# A nanobody against a helix-turn-helix regulator

The target was a helix-turn-helix transcriptional regulator from Psychrosphaera, and the sequence used may be one domain of the protein. The site was mostly helical, combining hydrophobic side chains with polar and acidic ones.

Target sequence: MMLLINPDHLSKREKEVYSHIIQGRSQKEIADKLYICIRTVKFHCGNIYQKLKVKNKIDLIKQINLMEQSDIKQIRIAESGPKFR

Starting nanobody (VHH): QVQLQESGGGLVQAGGSLRLSCAASGSTFNIYSMGWYRQAPGKEREFVAGINTFGNDRYADSVKGRFTISRDNAKNTVYLQMNSLKPEDTAVYYCAVFYVRPGSSGSGGLEAYRYWGQGTQVTVSS

The predicted pose of the binder on its target:
């Protein structure tokens, strides 16, 4: 299968900003850690949210929480099935 | 790749207390949640407690009020304080992390993984 580059996936810098967001850092903390201004962090956040198809930070965190809840349920189902053997 | 080191298990009488610890190392950058699952012999592995990077903790109903989870983000370490232990709490306790990164080229979106520790035995005698 030929691999196509998706123009909407996160850039290297956006992946760095994303990781700080999910670690609970504020925009000011991100700016300080990456040695950039808060305006630049806001610009990266906007691009991240657009590319991940979420409205904002709250929506991103909600999506991750839903993924985690689904994962917890999936683990229970798998263990009750094959693990009874 | 994330590596997990558990400690603090052991034998305790009913009504007693234990404190479990789990330190994460390696590629910890995208860890979103840390927590504990447990598995008794012949039973399903079940969720016990979890805490995300924002400090939001969650507990299985069977342990609410008795167990407390906490997290030291600087040490990438999660703790489970287990009080008022019952024989029904006897199990292997597994540290677990929920790791979420942006997808690689061609997959898009978010990719999530759960990594497990080796487990530590907790035995509560009556």
């Amino acid at each position: 299968m030929m691999l196509l580059i998706n123009p909407d996936h996160l850039s290297k810098r956006e992946k760095e900003v994303y990781s700080h967001i999910i670690q609970g850092r504020s925009q000011k903390e991100i700016a300080d850690k990456l040695y950039i201004c808060i305006r630049t962090v806001k610009f990266h956040c906007g691009n991240i949210y657009q590319k991940l198809k979420v409205k904002n930070k709250i929506d991103l965190i909600k999506q991750i929480n839903l993924m985690e809840q689904s994962d917890i349920k999936q683990i229970r189902i798998a263990e009750s099935g094959p693990k009874f053997r | 790749q994330v590596q997990l080191q558990e400690s603090g298990g052991g034998l305790v009488q009913a009504g007693g207390s234990l404190r479990l610890s789990c330190a994460a190392s390696g590629s910890t950058f995208n860890i979103y949640s840390m927590g504990w699952y447990r598995q008794a012999p012949g039973k399903e592995r079940e969720f016990v407690a979890g805490i995300n990077t924002f400090g939001n903790d969650r507990y299985a109903d069977s342990v609410k009020g008795r167990f407390t989870i906490s997290r030291d983000n600087a040490k990438n370490t999660v703790y489970l304080q287990m009080n008022s232990l019952k024989p029904e709490d006897t199990a292997v306790y597994y540290c677990a992390v929920f790791y979420v990164r942006p997808g690689s080229s061609g997959s898009g979106g978010l990719e999530a993984y759960r990594y497990w520790g080796q487990g530590t035995q907790v035995t509560v005698s009556s």

Every structure and outcome described here was computed, not measured. Residues are numbered sequentially along each chain, without an antibody numbering scheme. Each trial changed the best binder so far, called the working design, and was compared with it. CDR1, CDR2 and CDR3 are the binder's variable loops.

## The acidic patch

Trial 1 made the change Arg114Pro in CDR3, where the arginine formed a salt bridge with target Asp71 and lay against target Ile75. With proline there, predicted affinity fell sharply. The variant could not be placed on the target with confidence. Proline has no charge and restricts the backbone, so it may have both removed the bridge and distorted the base of the loop.

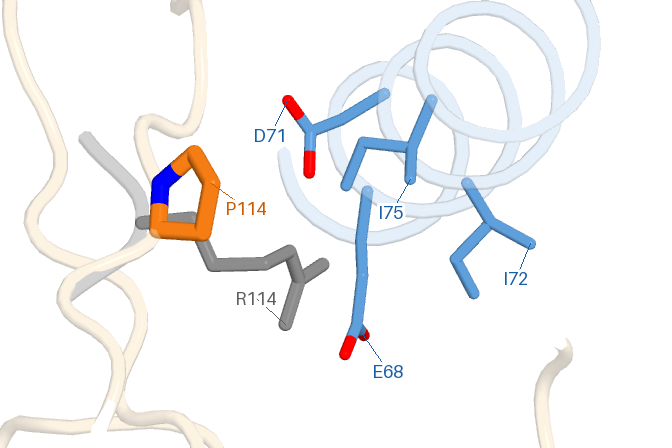
Arg114Pro is laid onto the earlier pose, with the old side chain gray, the new one orange, and target Glu68, Asp71, Ile72 and Ile75 blue. Dashes in these pictures mark polar contacts in a single prediction; the text follows the consensus of the predictions, so the two can differ.

Trial 2, Arg58Gly, replaced a CDR2 arginine that formed a salt bridge with target Glu68. The variant was predicted to rank far below the working design. Again, no reliable pose emerged. Glycine offers nothing to a carboxylate and makes the backbone more flexible, and either effect could have mattered.

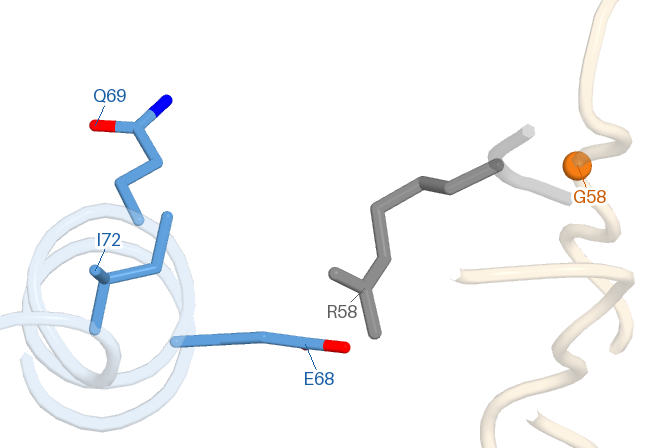
Arg58Gly is shown with target Glu68, Gln69 and Ile72.

## CDR3 and the hydrophobic pocket

Trial 3 tested Leu110Met. This CDR3 leucine sat among target Tyr18, Leu52, Ile64 and Met67. The prediction was that the change weakened binding. Methionine kept Tyr18 and Met67 but lost Leu52 and Ile64, and the pose shifted. Binder Arg114 gained a hydrogen bond to the backbone of target Glu68, while binder Phe98, Val100 and Trp116 each lost an interaction. Compact, branched leucine probably fitted the pocket better than a flexible chain.

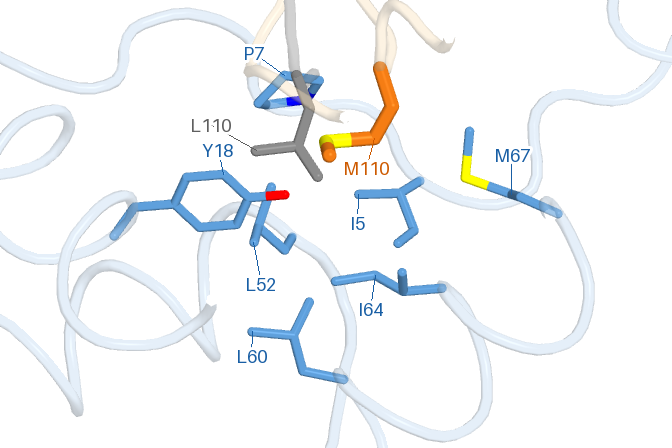
Leu110Met is shown among target residues including Tyr18, Leu52, Ile64 and Met67.

Trial 4 combined Leu110Asn, in the same pocket, with Ser33Phe in CDR1, where serine hydrogen-bonded to target Glu68. Taken together, the changes appeared to disfavor modelled binding strongly. There was no dependable pose to inspect. Burying an amide among hydrophobic groups is costly, and phenylalanine cannot replace a hydroxyl's hydrogen bond, but the trial did not separate these possible causes.

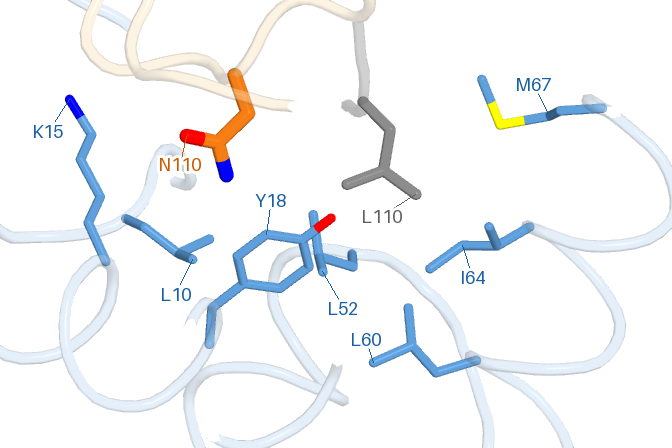
Leu110Asn is overlaid on the earlier pose near target Tyr18, Leu52, Ile64 and Met67.

Trial 5, Arg101Leu, changed a CDR3 residue that only grazed target Tyr18. After this change, expected affinity dropped steeply. Leucine found no lasting target contact and the binder moved, so that its Tyr32 stopped packing against target Asn65 and its Phe98 against target Asp71. The arginine's direct contact did not explain so large a loss. It may have supported the loop's shape or supplied useful charge near an acidic surface.

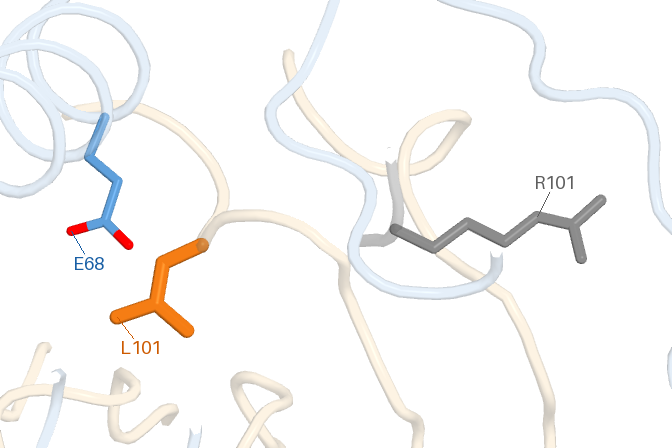
Arg101Leu is shown with target Glu68, with the old binder laid onto the new pose.

## The surface around target Gln23 and Asn65

Trial 6 introduced Thr53Phe into CDR2 of the still unchanged starting design. Threonine touched target Ile22 and Gln23 and hydrogen-bonded to the Ile22 backbone. With phenylalanine, the binder ranked above the working design in the prediction, and the change was carried forward.

The ring rested on target Gln23 in a shifted pose. The backbones of binder Thr28 and Ile31 gained hydrogen bonds to that glutamine, and binder Phe54 reached target Ile22, although binder Phe29 no longer packed against Gln23. Giving up the threonine's hydrogen bond apparently allowed the neighboring loop to sit better.

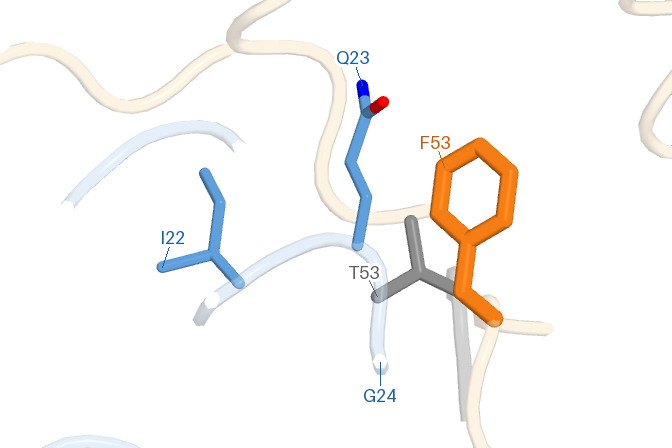
Thr53Phe is shown beside target Ile22, Gln23 and Gly24.

Trial 7 paired Asn52Asp in CDR2 with Tyr115His in CDR3. The asparagine had brushed target Asn65, and the tyrosine had only marginal contact with target Ala78 and Ser80. The pair was predicted to weaken binding greatly. Neither new residue held a steady contact, the pose moved, and binder Phe29 lost its backbone hydrogen bond to target Gln23. Added negative charge may have suited this acidic region poorly, but neither change could be blamed individually.

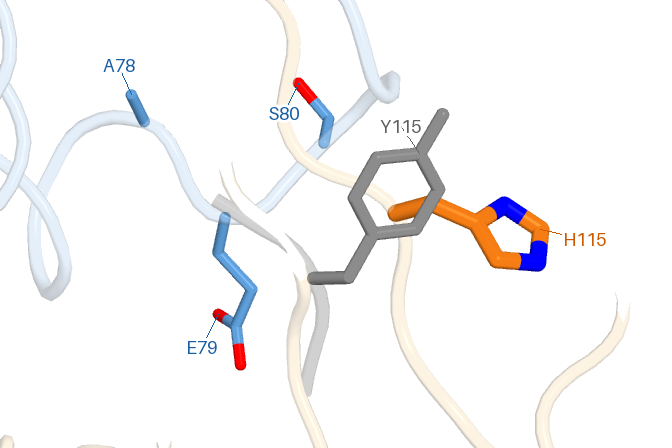
Tyr115His is shown near target Ala78, Glu79 and Ser80.

Trial 8 was Tyr32Asp in CDR1. The tyrosine lay against target Ile61, Ile64 and Asn65 and also hydrogen-bonded to Asn65. On its own, the change appeared highly unfavorable to computed binding. The binder's placement became uncertain. A short, charged aspartate probably could not cover the isoleucines, and nearby target Glu68 may have repelled it.

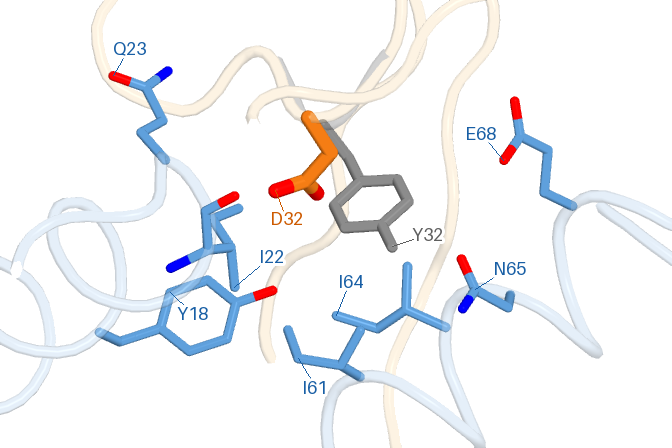
Tyr32Asp is laid onto the earlier pose with target Ile61, Ile64, Asn65 and Glu68.

Trial 9 replaced the same tyrosine through Tyr32Met. With this substitution, affinity was expected to decrease by a wide margin. Methionine still touched target Ile61 and Ile64, but no longer engaged Asn65, and binder Thr28 and Ile31 lost their backbone bonds to target Gln23. Together, the aspartate and methionine results suggested that hydrophobic contact alone was insufficient, and that the position favored a rigid ring with a hydrogen-bonding tip.

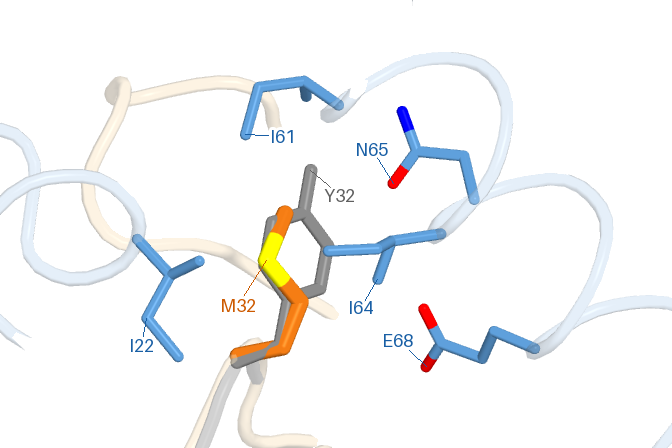
Tyr32Met is shown with target Ile22, Ile61, Ile64, Asn65 and Glu68.

## The neighborhood of target Tyr18

Trial 10 combined Asn30Phe in CDR1 with Phe53Val in CDR2. The asparagine had hydrogen-bonded to target Ser19, and the ring at position 53 had rested on target Gln23. The variant's predicted rank was far below the working design's. Binder Phe30 met target Lys15 and Tyr18, while binder Val53 touched target Ile22 and Gln23. In the altered pose, binder Thr28 and Ile31 lost their bonds to Gln23, and binder Tyr32 left target Ile61. Removing Phe53 may have undone the gain of trial 6, though the paired change left that uncertain.

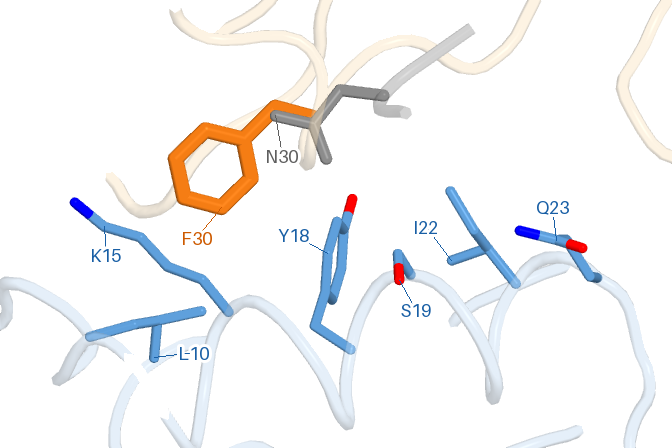
Asn30Phe is shown near target Lys15, Tyr18, Ser19 and Gln23.

Trial 11, Arg101Val, returned to the CDR3 arginine that lightly touched target Tyr18. The computed outcome was weaker binding. Valine made similarly faint contact with that tyrosine, and the pose shifted. Both hydrophobic replacements had now fared worse than arginine, consistent with an indirect role that the contacts did not reveal.

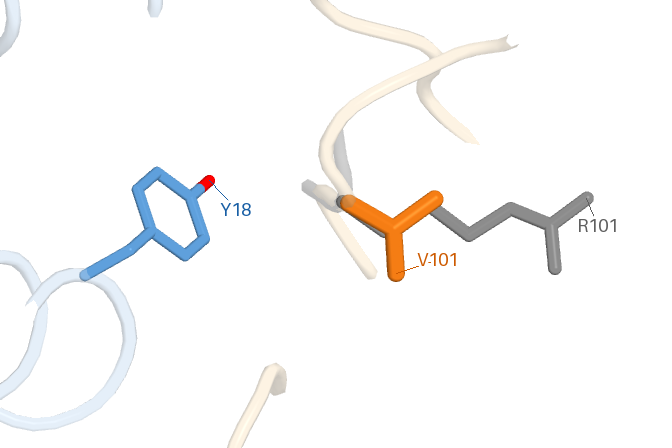
Arg101Val is shown beside target Tyr18.

Trial 12 joined Asn30His with Gly106Ile in CDR3. The asparagine bonded to target Ser19, and the glycine scarcely reached target Asn6. As a pair, the changes appeared to disfavor predicted binding heavily. Histidine kept the hydrogen bond and packed against target Tyr18 and Ser19, and the isoleucine's backbone bonded to target Asn6. However, binder Ile31 lost its backbone bond to target Gln23. That loss, or strain from replacing a flexible glycine, may have outweighed the added contacts.

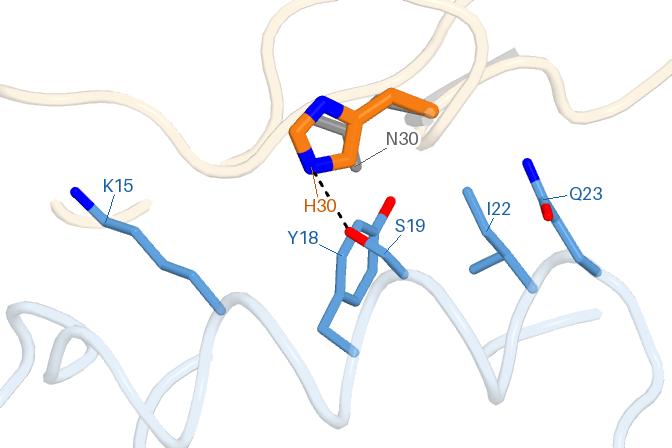
Asn30His is shown with target Lys15, Tyr18, Ser19, Ile22 and Gln23.

Trial 13, Leu110Tyr, changed the leucine held among target Tyr18, Leu52, Ile64 and Met67. With tyrosine in its place, modelled affinity decreased. In a shifted pose, the ring touched target Leu52, Leu60 and Met67 and hydrogen-bonded to target Gln63, but lost Tyr18 and Ile64. Like methionine, it gave up Ile64, suggesting that shape mattered more here than size or an added polar bond.

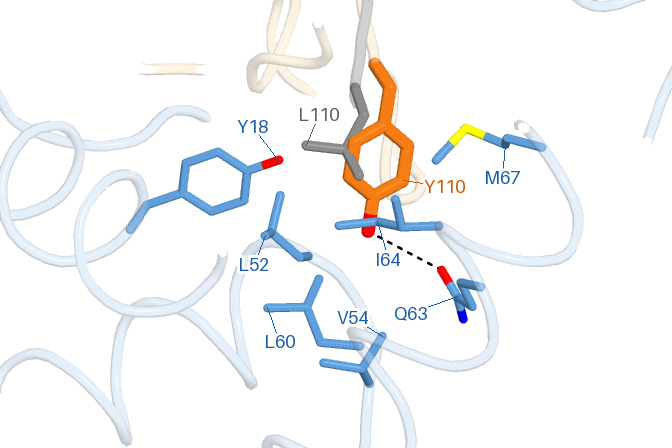
Leu110Tyr is shown among target Tyr18, Leu52, Leu60, Gln63, Ile64 and Met67.

## The CDR3 and CDR1 edges

Trial 14 made the change Gly103Ala in CDR3, where glycine only skimmed target His9. With alanine, the binder was predicted to outrank the working design, and Ala103 was retained alongside Phe53. Alanine itself still hardly touched His9, but the backbone of binder Gly108 gained a hydrogen bond to it. Alanine allows fewer backbone conformations than glycine, so it may have steadied a useful loop shape.

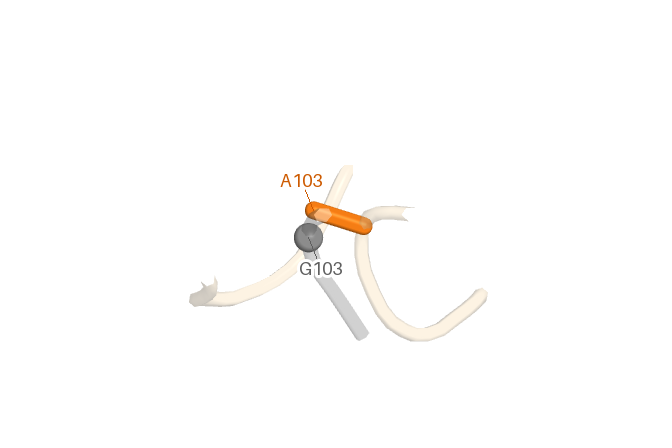
Gly103Ala is shown with no target residue close enough to be drawn.

Trial 15 tested Ile31Tyr in CDR1, where the isoleucine's backbone hydrogen-bonded to target Gln23. The change was expected to weaken binding substantially. Tyrosine made no stable target contact, the pose moved, and binder Thr28 and Phe29 also lost their backbone bonds to Gln23. Binder Asn30 switched from target Ser19 to Gln23, and binder Tyr37 reached target Ile75. The larger side chain probably reshaped CDR1, which would explain why a residue that bound through its backbone was still sensitive to replacement.

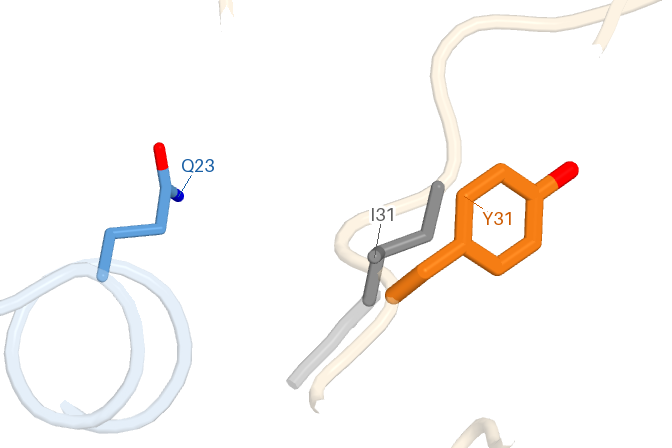
Ile31Tyr is shown with target Gln23.

Trial 16, Ala112Gly, trimmed a CDR3 residue in glancing contact with target Met67, Gln74 and Ile77. By itself, the change appeared roughly neutral for predicted binding, and the working design kept alanine. Glycine still brushed Met67, while binder Ser105 and Gly108 lost backbone hydrogen bonds to target His9. Those bonds therefore seemed dispensable, which cautioned against crediting the gain in trial 14 to the Gly108 bond alone.

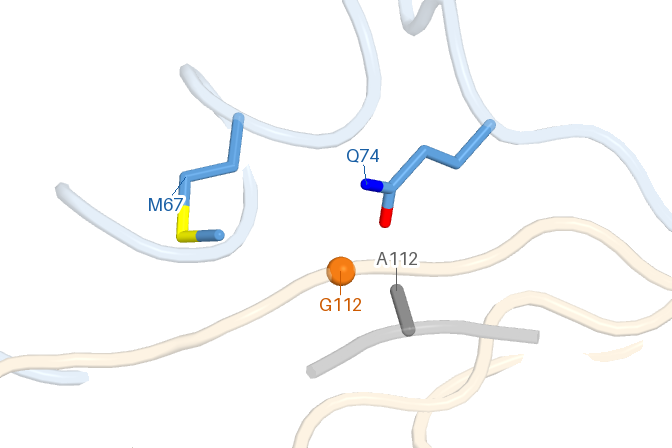
Ala112Gly is shown near target Met67 and Gln74.

Trial 17 combined Phe29Ser and Asn30Phe in CDR1. The old phenylalanine lay against target Ser19 and bonded through its backbone to target Gln23, while the asparagine hydrogen-bonded to Ser19. With both changes, predicted affinity increased, and both were kept.

Binder Ser29 preserved the backbone bond, and binder Phe30 settled against target Tyr18 and Ser19. As the pose shifted, the binder's framework residues Tyr37 and Phe47 gained contact with target Ile75 and Ile72, respectively. Binder Ser105 and Gly108 lost their bonds to target His9, and binder Arg114 lost a bond to the backbone of target Glu68. A smaller residue at position 29 may have made room for the neighboring ring. Asn30Phe had also been in the much poorer variant of trial 10, and neither change was tried alone, so the credit belonged to the pair.

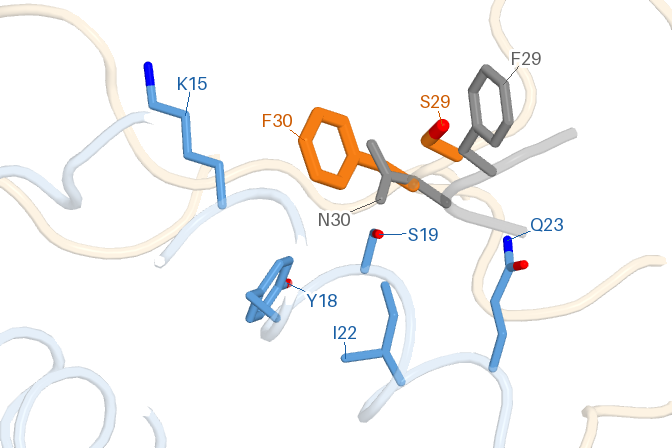
Phe29Ser and Asn30Phe are shown with target Lys15, Tyr18, Ser19, Ile22 and Gln23.

## The interface as a whole

The best design overall carried Phe29Ser, Asn30Phe, Thr53Phe and Gly103Ala. It was predicted to bind far better than the starting nanobody, and its interface was modelled with confidence.

Final sequence: QVQLQESGGGLVQAGGSLRLSCAASGSTSFIYSMGWYRQAPGKEREFVAGINFFGNDRYADSVKGRFTISRDNAKNTVYLQMNSLKPEDTAVYYCAVFYVRPASSGSGGLEAYRYWGQGTQVTVSS

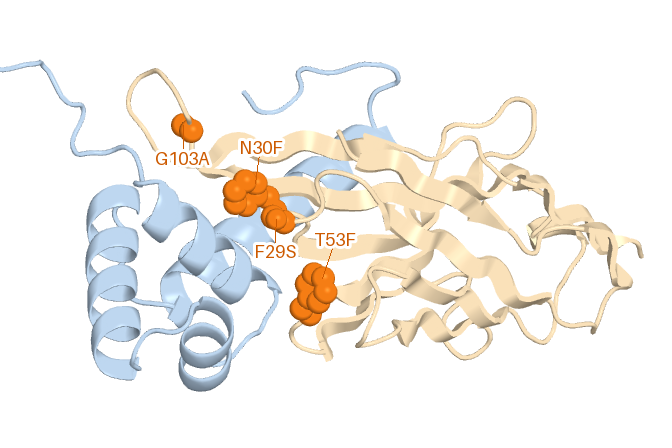
The final complex is shown with the target pale blue, the binder pale orange, and side chains that differ from the start as orange spheres.

The predictions favored a CDR1 whose backbone, at binder positions 28, 29 and 31, could hydrogen-bond to target Gln23, with binder Phe53 resting on the same glutamine. They also favored small Ser29 paired with aromatic Phe30 over target Tyr18 and Ser19. On the hydrophobic surface, they preferred tyrosine at binder position 32, covering target Ile61 and Ile64 while bonding to Asn65, and leucine in the pocket at position 110. Binder Phe54, Phe98, Val100 and Pro102 supplied further packing but were never varied.

Toward the acidic patch, the predictions favored keeping binder Arg114 opposite target Asp71, and also binder Arg58, although its salt bridge was not among the final contacts. Within CDR3, they preferred Arg101 and Ala103 despite little direct contact. They disfavored removing those arginines, placing a bulky ring at position 31, or exchanging Tyr32 or Leu110 for side chains of a different shape, even hydrophobic ones.